Scientist: How does a binder cover a greasy patch while also satisfying the charged side chains and exposed backbone beside it? That is the problem at this site on a peroxiredoxin from Gammaproteobacteria, and our starting point is a 76-residue minibinder.

The target sequence is: MANKLIIILHNSPWSERPDNLVQPLFQAAAAAAMQFETEIILSGPNINLARRDIAAGIPIHGNDLRTLYDYLQEAVQAGAVIKVCAPPADWQAEDMIPEIEERVGAAYIISEAMDPDAVTLTY

The starting binder is: MEKMIENTAREALKDVSELRKQGIPLESAAKVALLQIAFFPGDYNVPGFTSEVYYELVKPENMKKLVERAKELYQQ

Predicted complex (target, then binder):
């Protein structure tokens, strides 16, 4: 039985339809609440969510105060970890949100996708 | 906040029951059901669930109360 969930956020760019990221962030939070080891990998255009003030500047519910960053934080509080794939080398840790656990490369994603104990969902 | 905890926990019961039918342990089912309300409050009927209420309810002490109350109500 698989015991790890990997959610790759690549094909749903934050800049066009940020609402589409709420569902995969819920799935990460729910999987962590169900005690699965849970990783969120920011990839492609979504690596920019690792920078400070990007997700916090994206309102999700119109007149509500909640932002995409609130959902990222809720997933981490539930137990998910966030990793960023191949960010520019000149990005400093102080320029990124504190929730970024690790920088990873493309080989890491392949290693995770080939792990028989993991399930990968790509968004 | 006591009333909001009660109302939110009661609204979660439908989802708790559905998750339990799928074989999800009660603790996990309660947590997932409450996360779903927190993430998608517009799909639920919790009067007065504003962003200010959200920020209070997601604090660890209140989330713990929510989970325990939902479990209690489910087991009645």
């Amino acid at each position: 039985m698989a015991n790890k969930l990997i959610i790759i956020l690549h094909n749903s760019p934050w800049s066009e339809r940020p609402d589409n990221l709420v569902q995969p962030l819920f799935q990460a939070a729910a999987a962590a609440a169900m005690q699965f080891e849970t990783e969120i990998i920011l990839s492609g255009p979504n690596i920019n969510l690792a920078r400070r003030d990007i997700a916090a500047g994206i309102p999700i519910h119109g007149n509500d105060l909640r932002t995409l960053y609130d959902y990222l934080q809720e997933a981490v509080q539930a137990g998910a970890v966030i990793k960023v794939c191949a960010p520019p080398a000149d990005w400093q840790a102080e320029d990124m949100i504190p929730e970024i656990e690790e920088r990873v490369g493309a080989a890491y994603i392949i290693s995770e996708a080939m792990d028989p104990d993991a399930v990968t969902l790509t968004y | 906040m006591e009333k909001m905890i009660e109302n939110t926990a009661r609204e979660a019961l439908k989802d708790v029951s559905e998750l339990r039918k799928q074989g999800i342990p009660l603790e996990s089912a309660a947590k997932v059901a409450l996360l779903q309300i927190a993430f998608f409050p517009g799909d639920y009927n919790v009067p007065g669930f504003t962003s200010e209420v959200y920020y209070e309810l997601v604090k660890p002490e209140n989330m713990k109360k929510l989970v325990e109350r939902a479990k209690e109500l489910y087991q009645q």

Colleague: All the structures and outcomes we discuss are computed predictions, not measurements. The binder's second helix and the following loop lie across a hydrophobic surface that includes target Phe26, Ala29, Ala30 and Met34. Its third helix faces a more polar region around target Arg66, Asp70 and Glu74.

Scientist: With the starting design as the running best, what does P60L do in the binder's fourth helix?

Colleague: Predicted binding is essentially unchanged. Proline and leucine both only graze target Gln77, so the larger side chain seems to have little to grip. Pro60 stays in the binder.

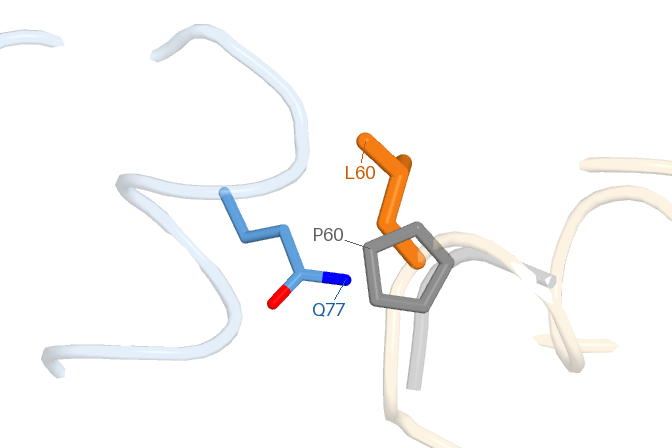
P60L beside target Gln77, with the old side chain gray, the new one orange and the target residue blue. The close-ups each come from a single predicted structure, whose polar contacts are dashed; a bond that most other predictions lack is treated as absent in the text.

Scientist: What about F39P, in the second helix?

Colleague: The modelled interface deteriorates sharply. Binder Phe39 nestles among target Leu25, Phe26, Ala29, Tyr71 and Glu74, whereas the proline candidate cannot be placed reliably. Proline removes both the aromatic ring and a backbone hydrogen-bond donor, and either loss could matter.

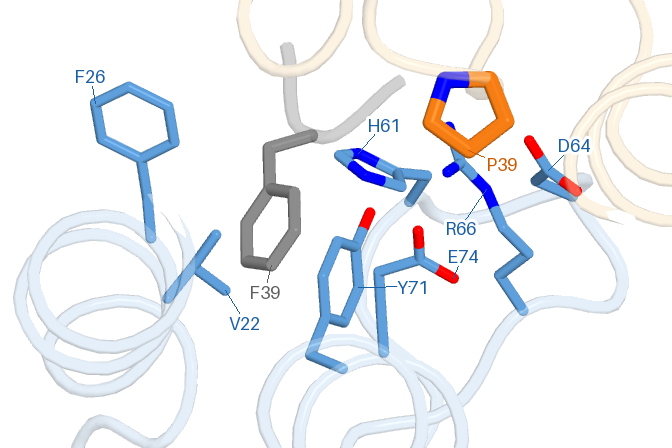
F39P laid onto the earlier design's pose, with target residues including Phe26, Tyr71 and Glu74.

Scientist: And F39Q at the same position?

Colleague: Predicted binding is greatly reduced, again with no dependable binding geometry. Glutamine suits helices, so the likelier trouble is a polar amide replacing a ring in mostly hydrophobic surroundings.

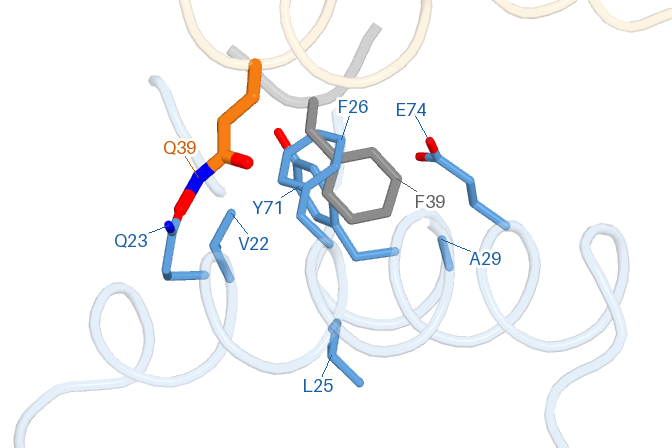
F39Q among target residues including Leu25, Phe26, Ala29 and Tyr71.

Scientist: How does F39M fare?

Colleague: It is predicted to bind far more weakly, and its placement is uncertain too. Methionine is hydrophobic but flexible, which suggests that this pocket needs the broad, rigid shape of the ring. The binder keeps Phe39.

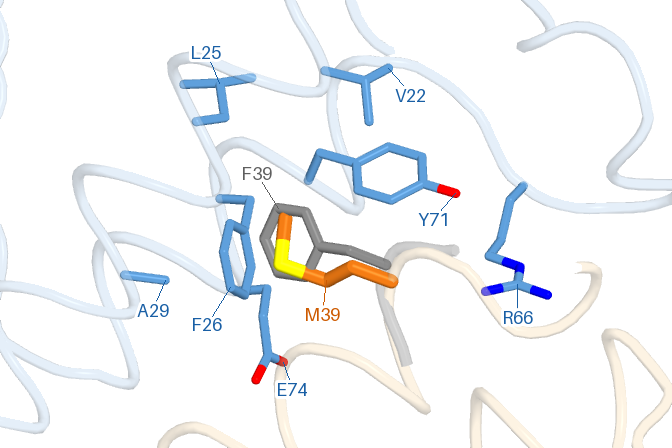
F39M with target residues including Leu25, Phe26 and Tyr71.

Scientist: What happens with F40I, in the adjoining loop?

Colleague: The modelled interaction gets much weaker. Binder Phe40 rests against target Val22, Gln23 and Phe26, but no trustworthy arrangement emerges with isoleucine. A shorter, branched side chain probably cannot cover that surface, and phenylalanine stays.

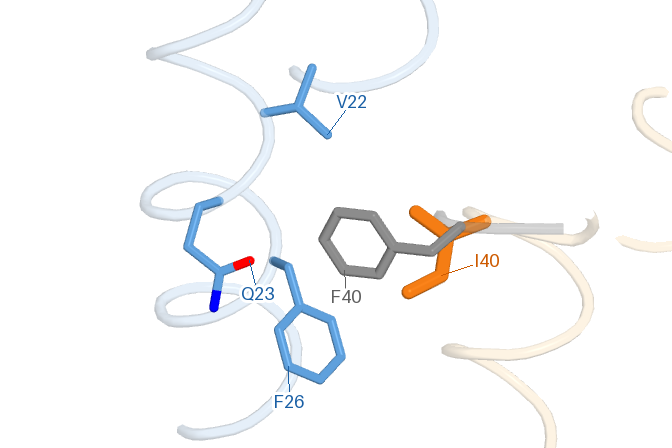
F40I superimposed on the earlier design's pose, with target Val22, Gln23 and Phe26.

Scientist: Over in the third helix, what does S51N do?

Colleague: The predicted effect is neutral, so it is not adopted. Asparagine touches target Leu65 just as serine does, while binder Leu35 loses contact with target Glu74 at no evident cost.

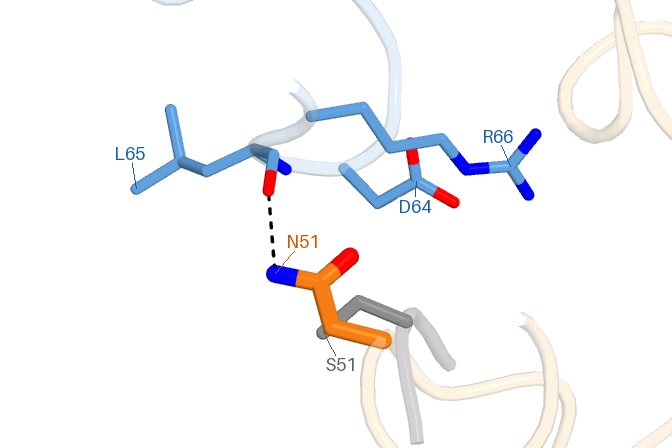
S51N beside target Asp64, Leu65 and Arg66.

Scientist: And T50N, in the loop before that helix?

Colleague: Predicted binding stays about the same. Neither threonine nor asparagine makes lasting contact with the target, and the starting design remains the running best.

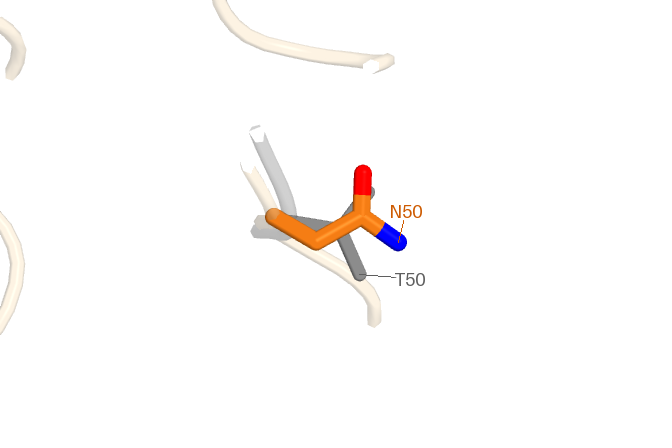
T50N, with no target residue near enough to be drawn.

Scientist: What comes of S51D?

Colleague: The modelled interface improves. Aspartate keeps serine's contact with target Leu65, adds hydrogen bonds to the backbone of target Asp64, Leu65 and Arg66, and forms a salt bridge with that arginine, which binder Pro41 stops touching. Since the similarly sized asparagine brings no gain, the negative charge probably matters. This candidate becomes the running best.

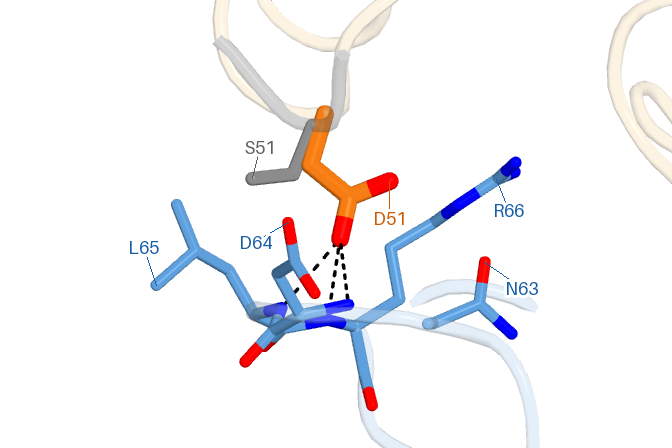
S51D with target Asn63, Asp64, Leu65 and Arg66.

Scientist: On that background, how does K31R do in the second helix?

Colleague: It is predicted to bind more weakly, so lysine stays. Both side chains lean on target Ala33, and arginine even adds a hydrogen bond to its backbone. The contacts do not explain the decline.

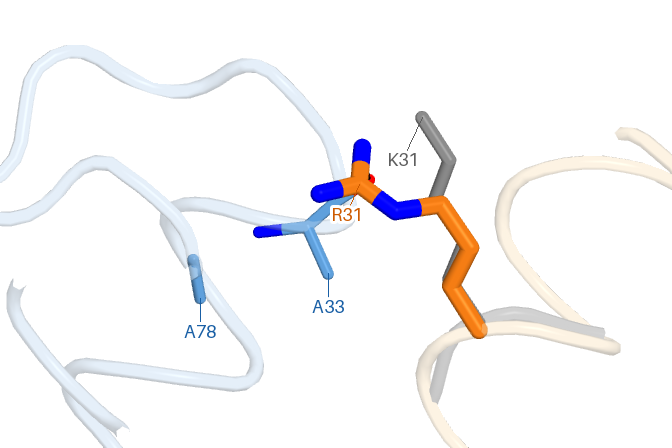
K31R near target Ala33 and Ala78.

Scientist: What about F49Y, in the loop before the third helix?

Colleague: Predicted binding is improved, and F49Y joins S51D in the running best. Neither ring touches the target consistently, though binder Asp51 now also packs against target Arg66. The added hydroxyl may act indirectly, but the reason is unclear.

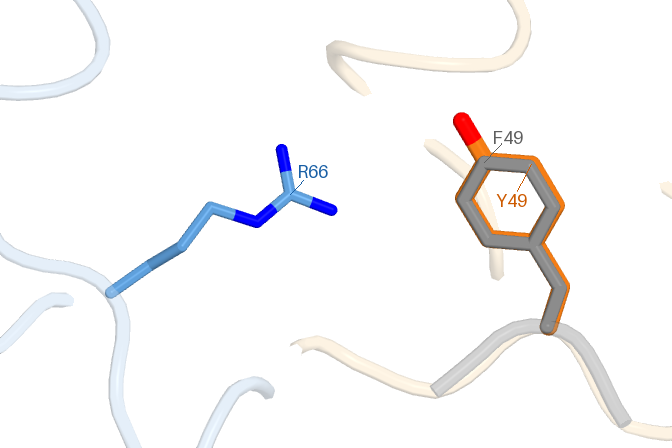
F49Y shown with target Arg66.

Scientist: What does A38S do in the second helix?

Colleague: The modelled interaction gets stronger. Alanine hydrogen-bonds through its backbone to target Arg66. Serine keeps that bond, adds one from its backbone to target Tyr71, and offers its hydroxyl to target Glu74, a plausible source of the gain.

Nearby, binder Tyr54 gains contact with target Asp70. Binder Asp51 loses its bonds to the backbone of target Asp64 and Arg66, along with its packing against the latter, and sits close to the like charge of Asp64. Even so, A38S is carried forward.

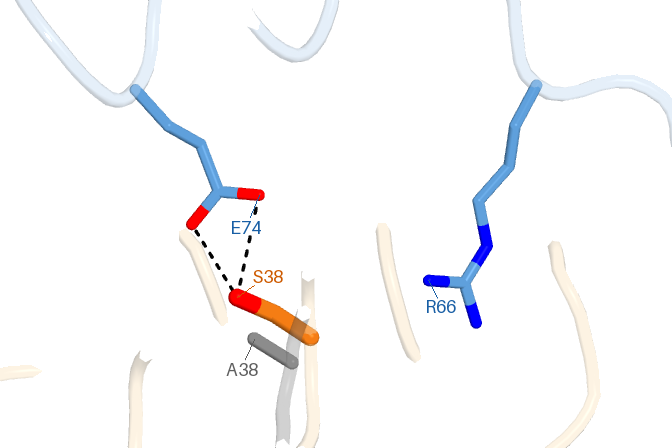
A38S with target Arg66 and Glu74.

Scientist: How about Y54R, in the third helix?

Colleague: The predicted effect is strongly negative. Binder Tyr54 lies against target Arg66, Asp70 and Glu74, and hydrogen-bonds to Glu74. Arginine touches only target Arg66, setting positive charges side by side, and binder Asp51 loses its salt bridge. Repulsion and lost packing probably both contribute, and tyrosine is retained.

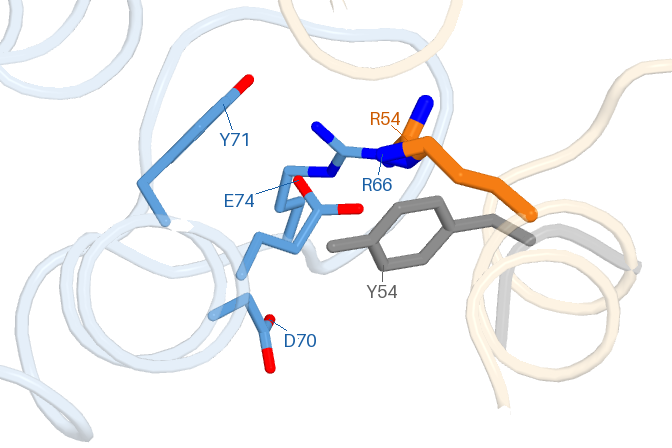
Y54R among target Arg66, Asp70, Tyr71 and Glu74.

Scientist: And the same mutation one position along, Y55R?

Colleague: The modelled interaction holds about level. Both residues hydrogen-bond to the backbone of target Leu65, while a salt bridge to target Asp70 replaces tyrosine's hydrogen bond and packing there. Binder Asp51 also loses its bond to target Leu65. It looks like an even trade, and the running best stands.

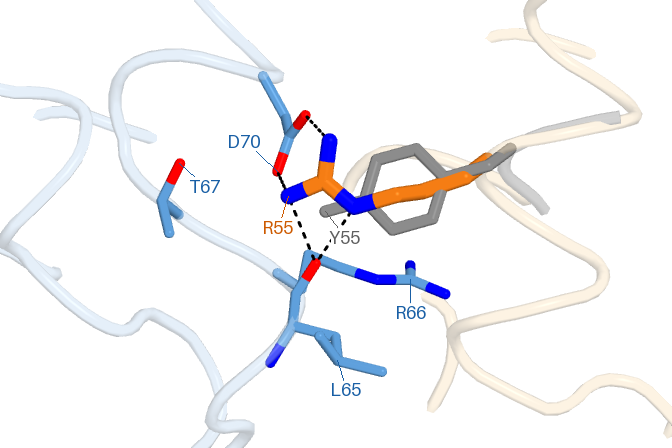
Y55R beside target Leu65, Arg66, Thr67 and Asp70.

Scientist: Back in the second helix, what follows from V32A?

Colleague: Predicted binding is reduced. Valine spans target Ala30 and Met34, while alanine reaches only Met34. Binder Ser28 and Lys31 also lose their packing against target Met34 and Ala33, respectively. Valine's bulk appears to help seat this helix, and it stays.

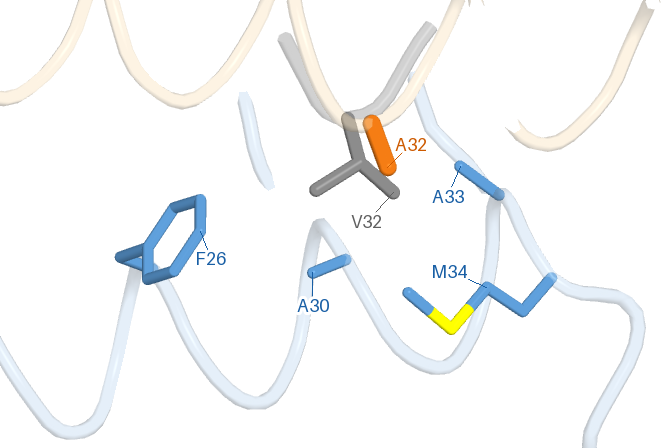
V32A facing target Phe26, Ala30, Ala33 and Met34.

Scientist: What is the effect of D51E?

Colleague: The modelled interface deteriorates, so aspartate is kept. Glutamate touches target Asn63 and Leu65 but lacks aspartate's salt bridge to target Arg66 and its bond to the Leu65 backbone. Taken with the asparagine candidate, this suggests that the target loop favors a negative charge on a short side chain.

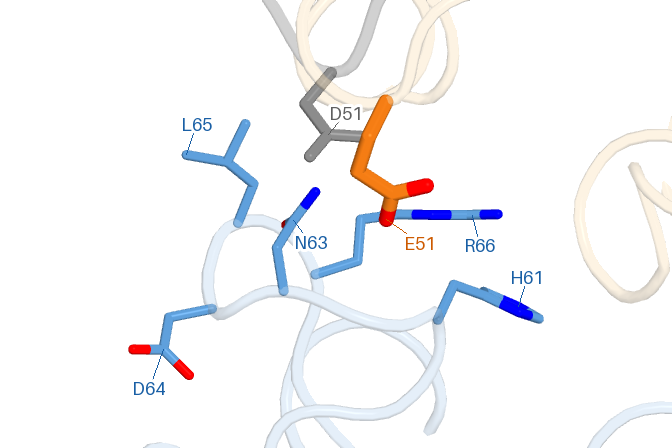
D51E with target His61, Asn63, Asp64, Leu65 and Arg66.

Scientist: How does Q36I fare, in the second helix?

Colleague: Its predicted effect is negative, and it is set aside. Glutamine and isoleucine both contact target Phe26, so the contacts leave the difference unexplained.

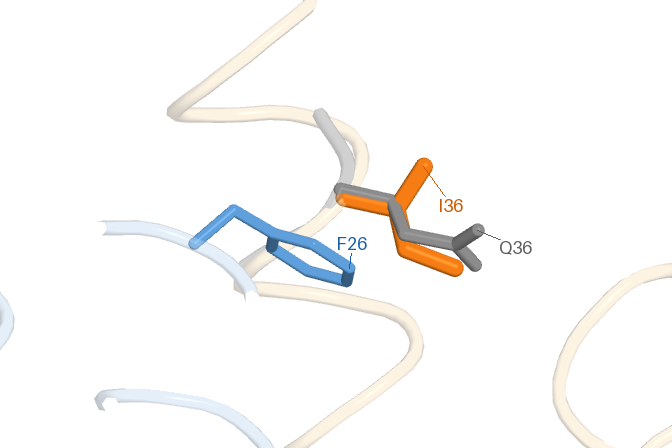
Q36I next to target Phe26.

Scientist: And K31H, on the same helix?

Colleague: Predicted binding is roughly unchanged. Histidine keeps lysine's contact with target Ala33 and also reaches target Ala78, while binder Ser38 loses its backbone bond to target Tyr71. These shifts may offset each other, and lysine remains.

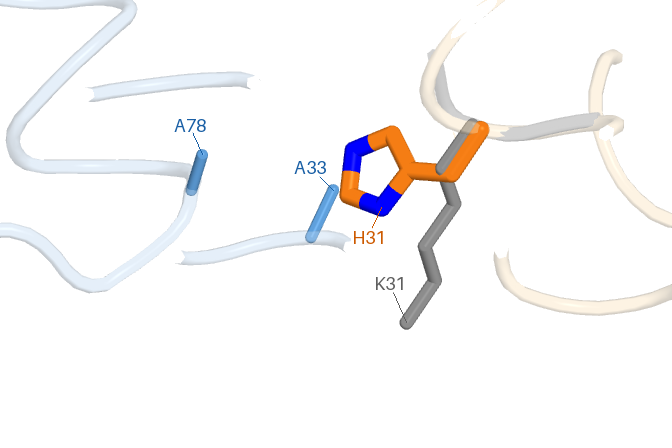
K31H near target Ala33 and Ala78.

Scientist: Which design is best overall?

Colleague: The one carrying A38S+F49Y+S51D. It is predicted to bind much more tightly than the starting design, and its interface is modelled with confidence.

Its sequence is: MEKMIENTAREALKDVSELRKQGIPLESAAKVALLQISFFPGDYNVPGYTDEVYYELVKPENMKKLVERAKELYQQ

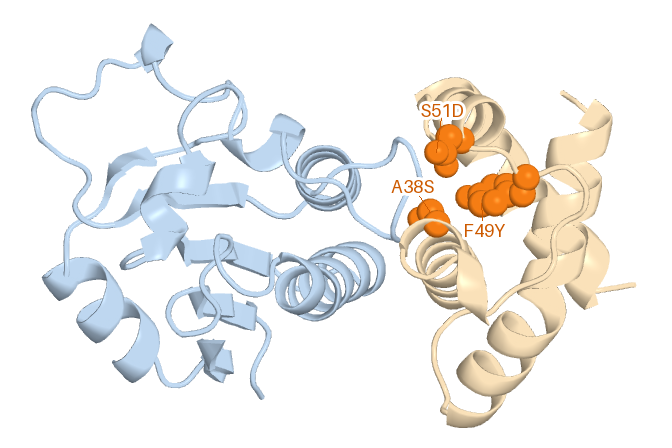
The whole final complex, with the target pale blue, the binder pale orange and the side chains of A38S+F49Y+S51D as orange spheres.

Scientist: So what does this target want from a binder?

Colleague: On the hydrophobic patch, the predictions favor aromatic rings at binder positions 39 and 40, around target Phe26, with valine's bulk at 32 against target Ala30 and Met34. Every replacement tried for either phenylalanine carries a large predicted cost, even the hydrophobic ones.

In the polar region, they favor well-placed partners: binder Ser38 offering a hydroxyl to target Glu74, binder Asp51 presenting a short carboxylate to target Arg66 and the neighboring backbone, and binder Tyr54 lying across the charged side chains. Binder Tyr49 is also preferred, without steady contact of its own.

Binder positions 50, 55 and 60 tolerate the mutations tried, as 31 does histidine. The predictions argue against shrinking 32, lengthening the acid at 51, placing arginine at 31 or isoleucine at 36, and especially putting arginine at 54, beside target Arg66.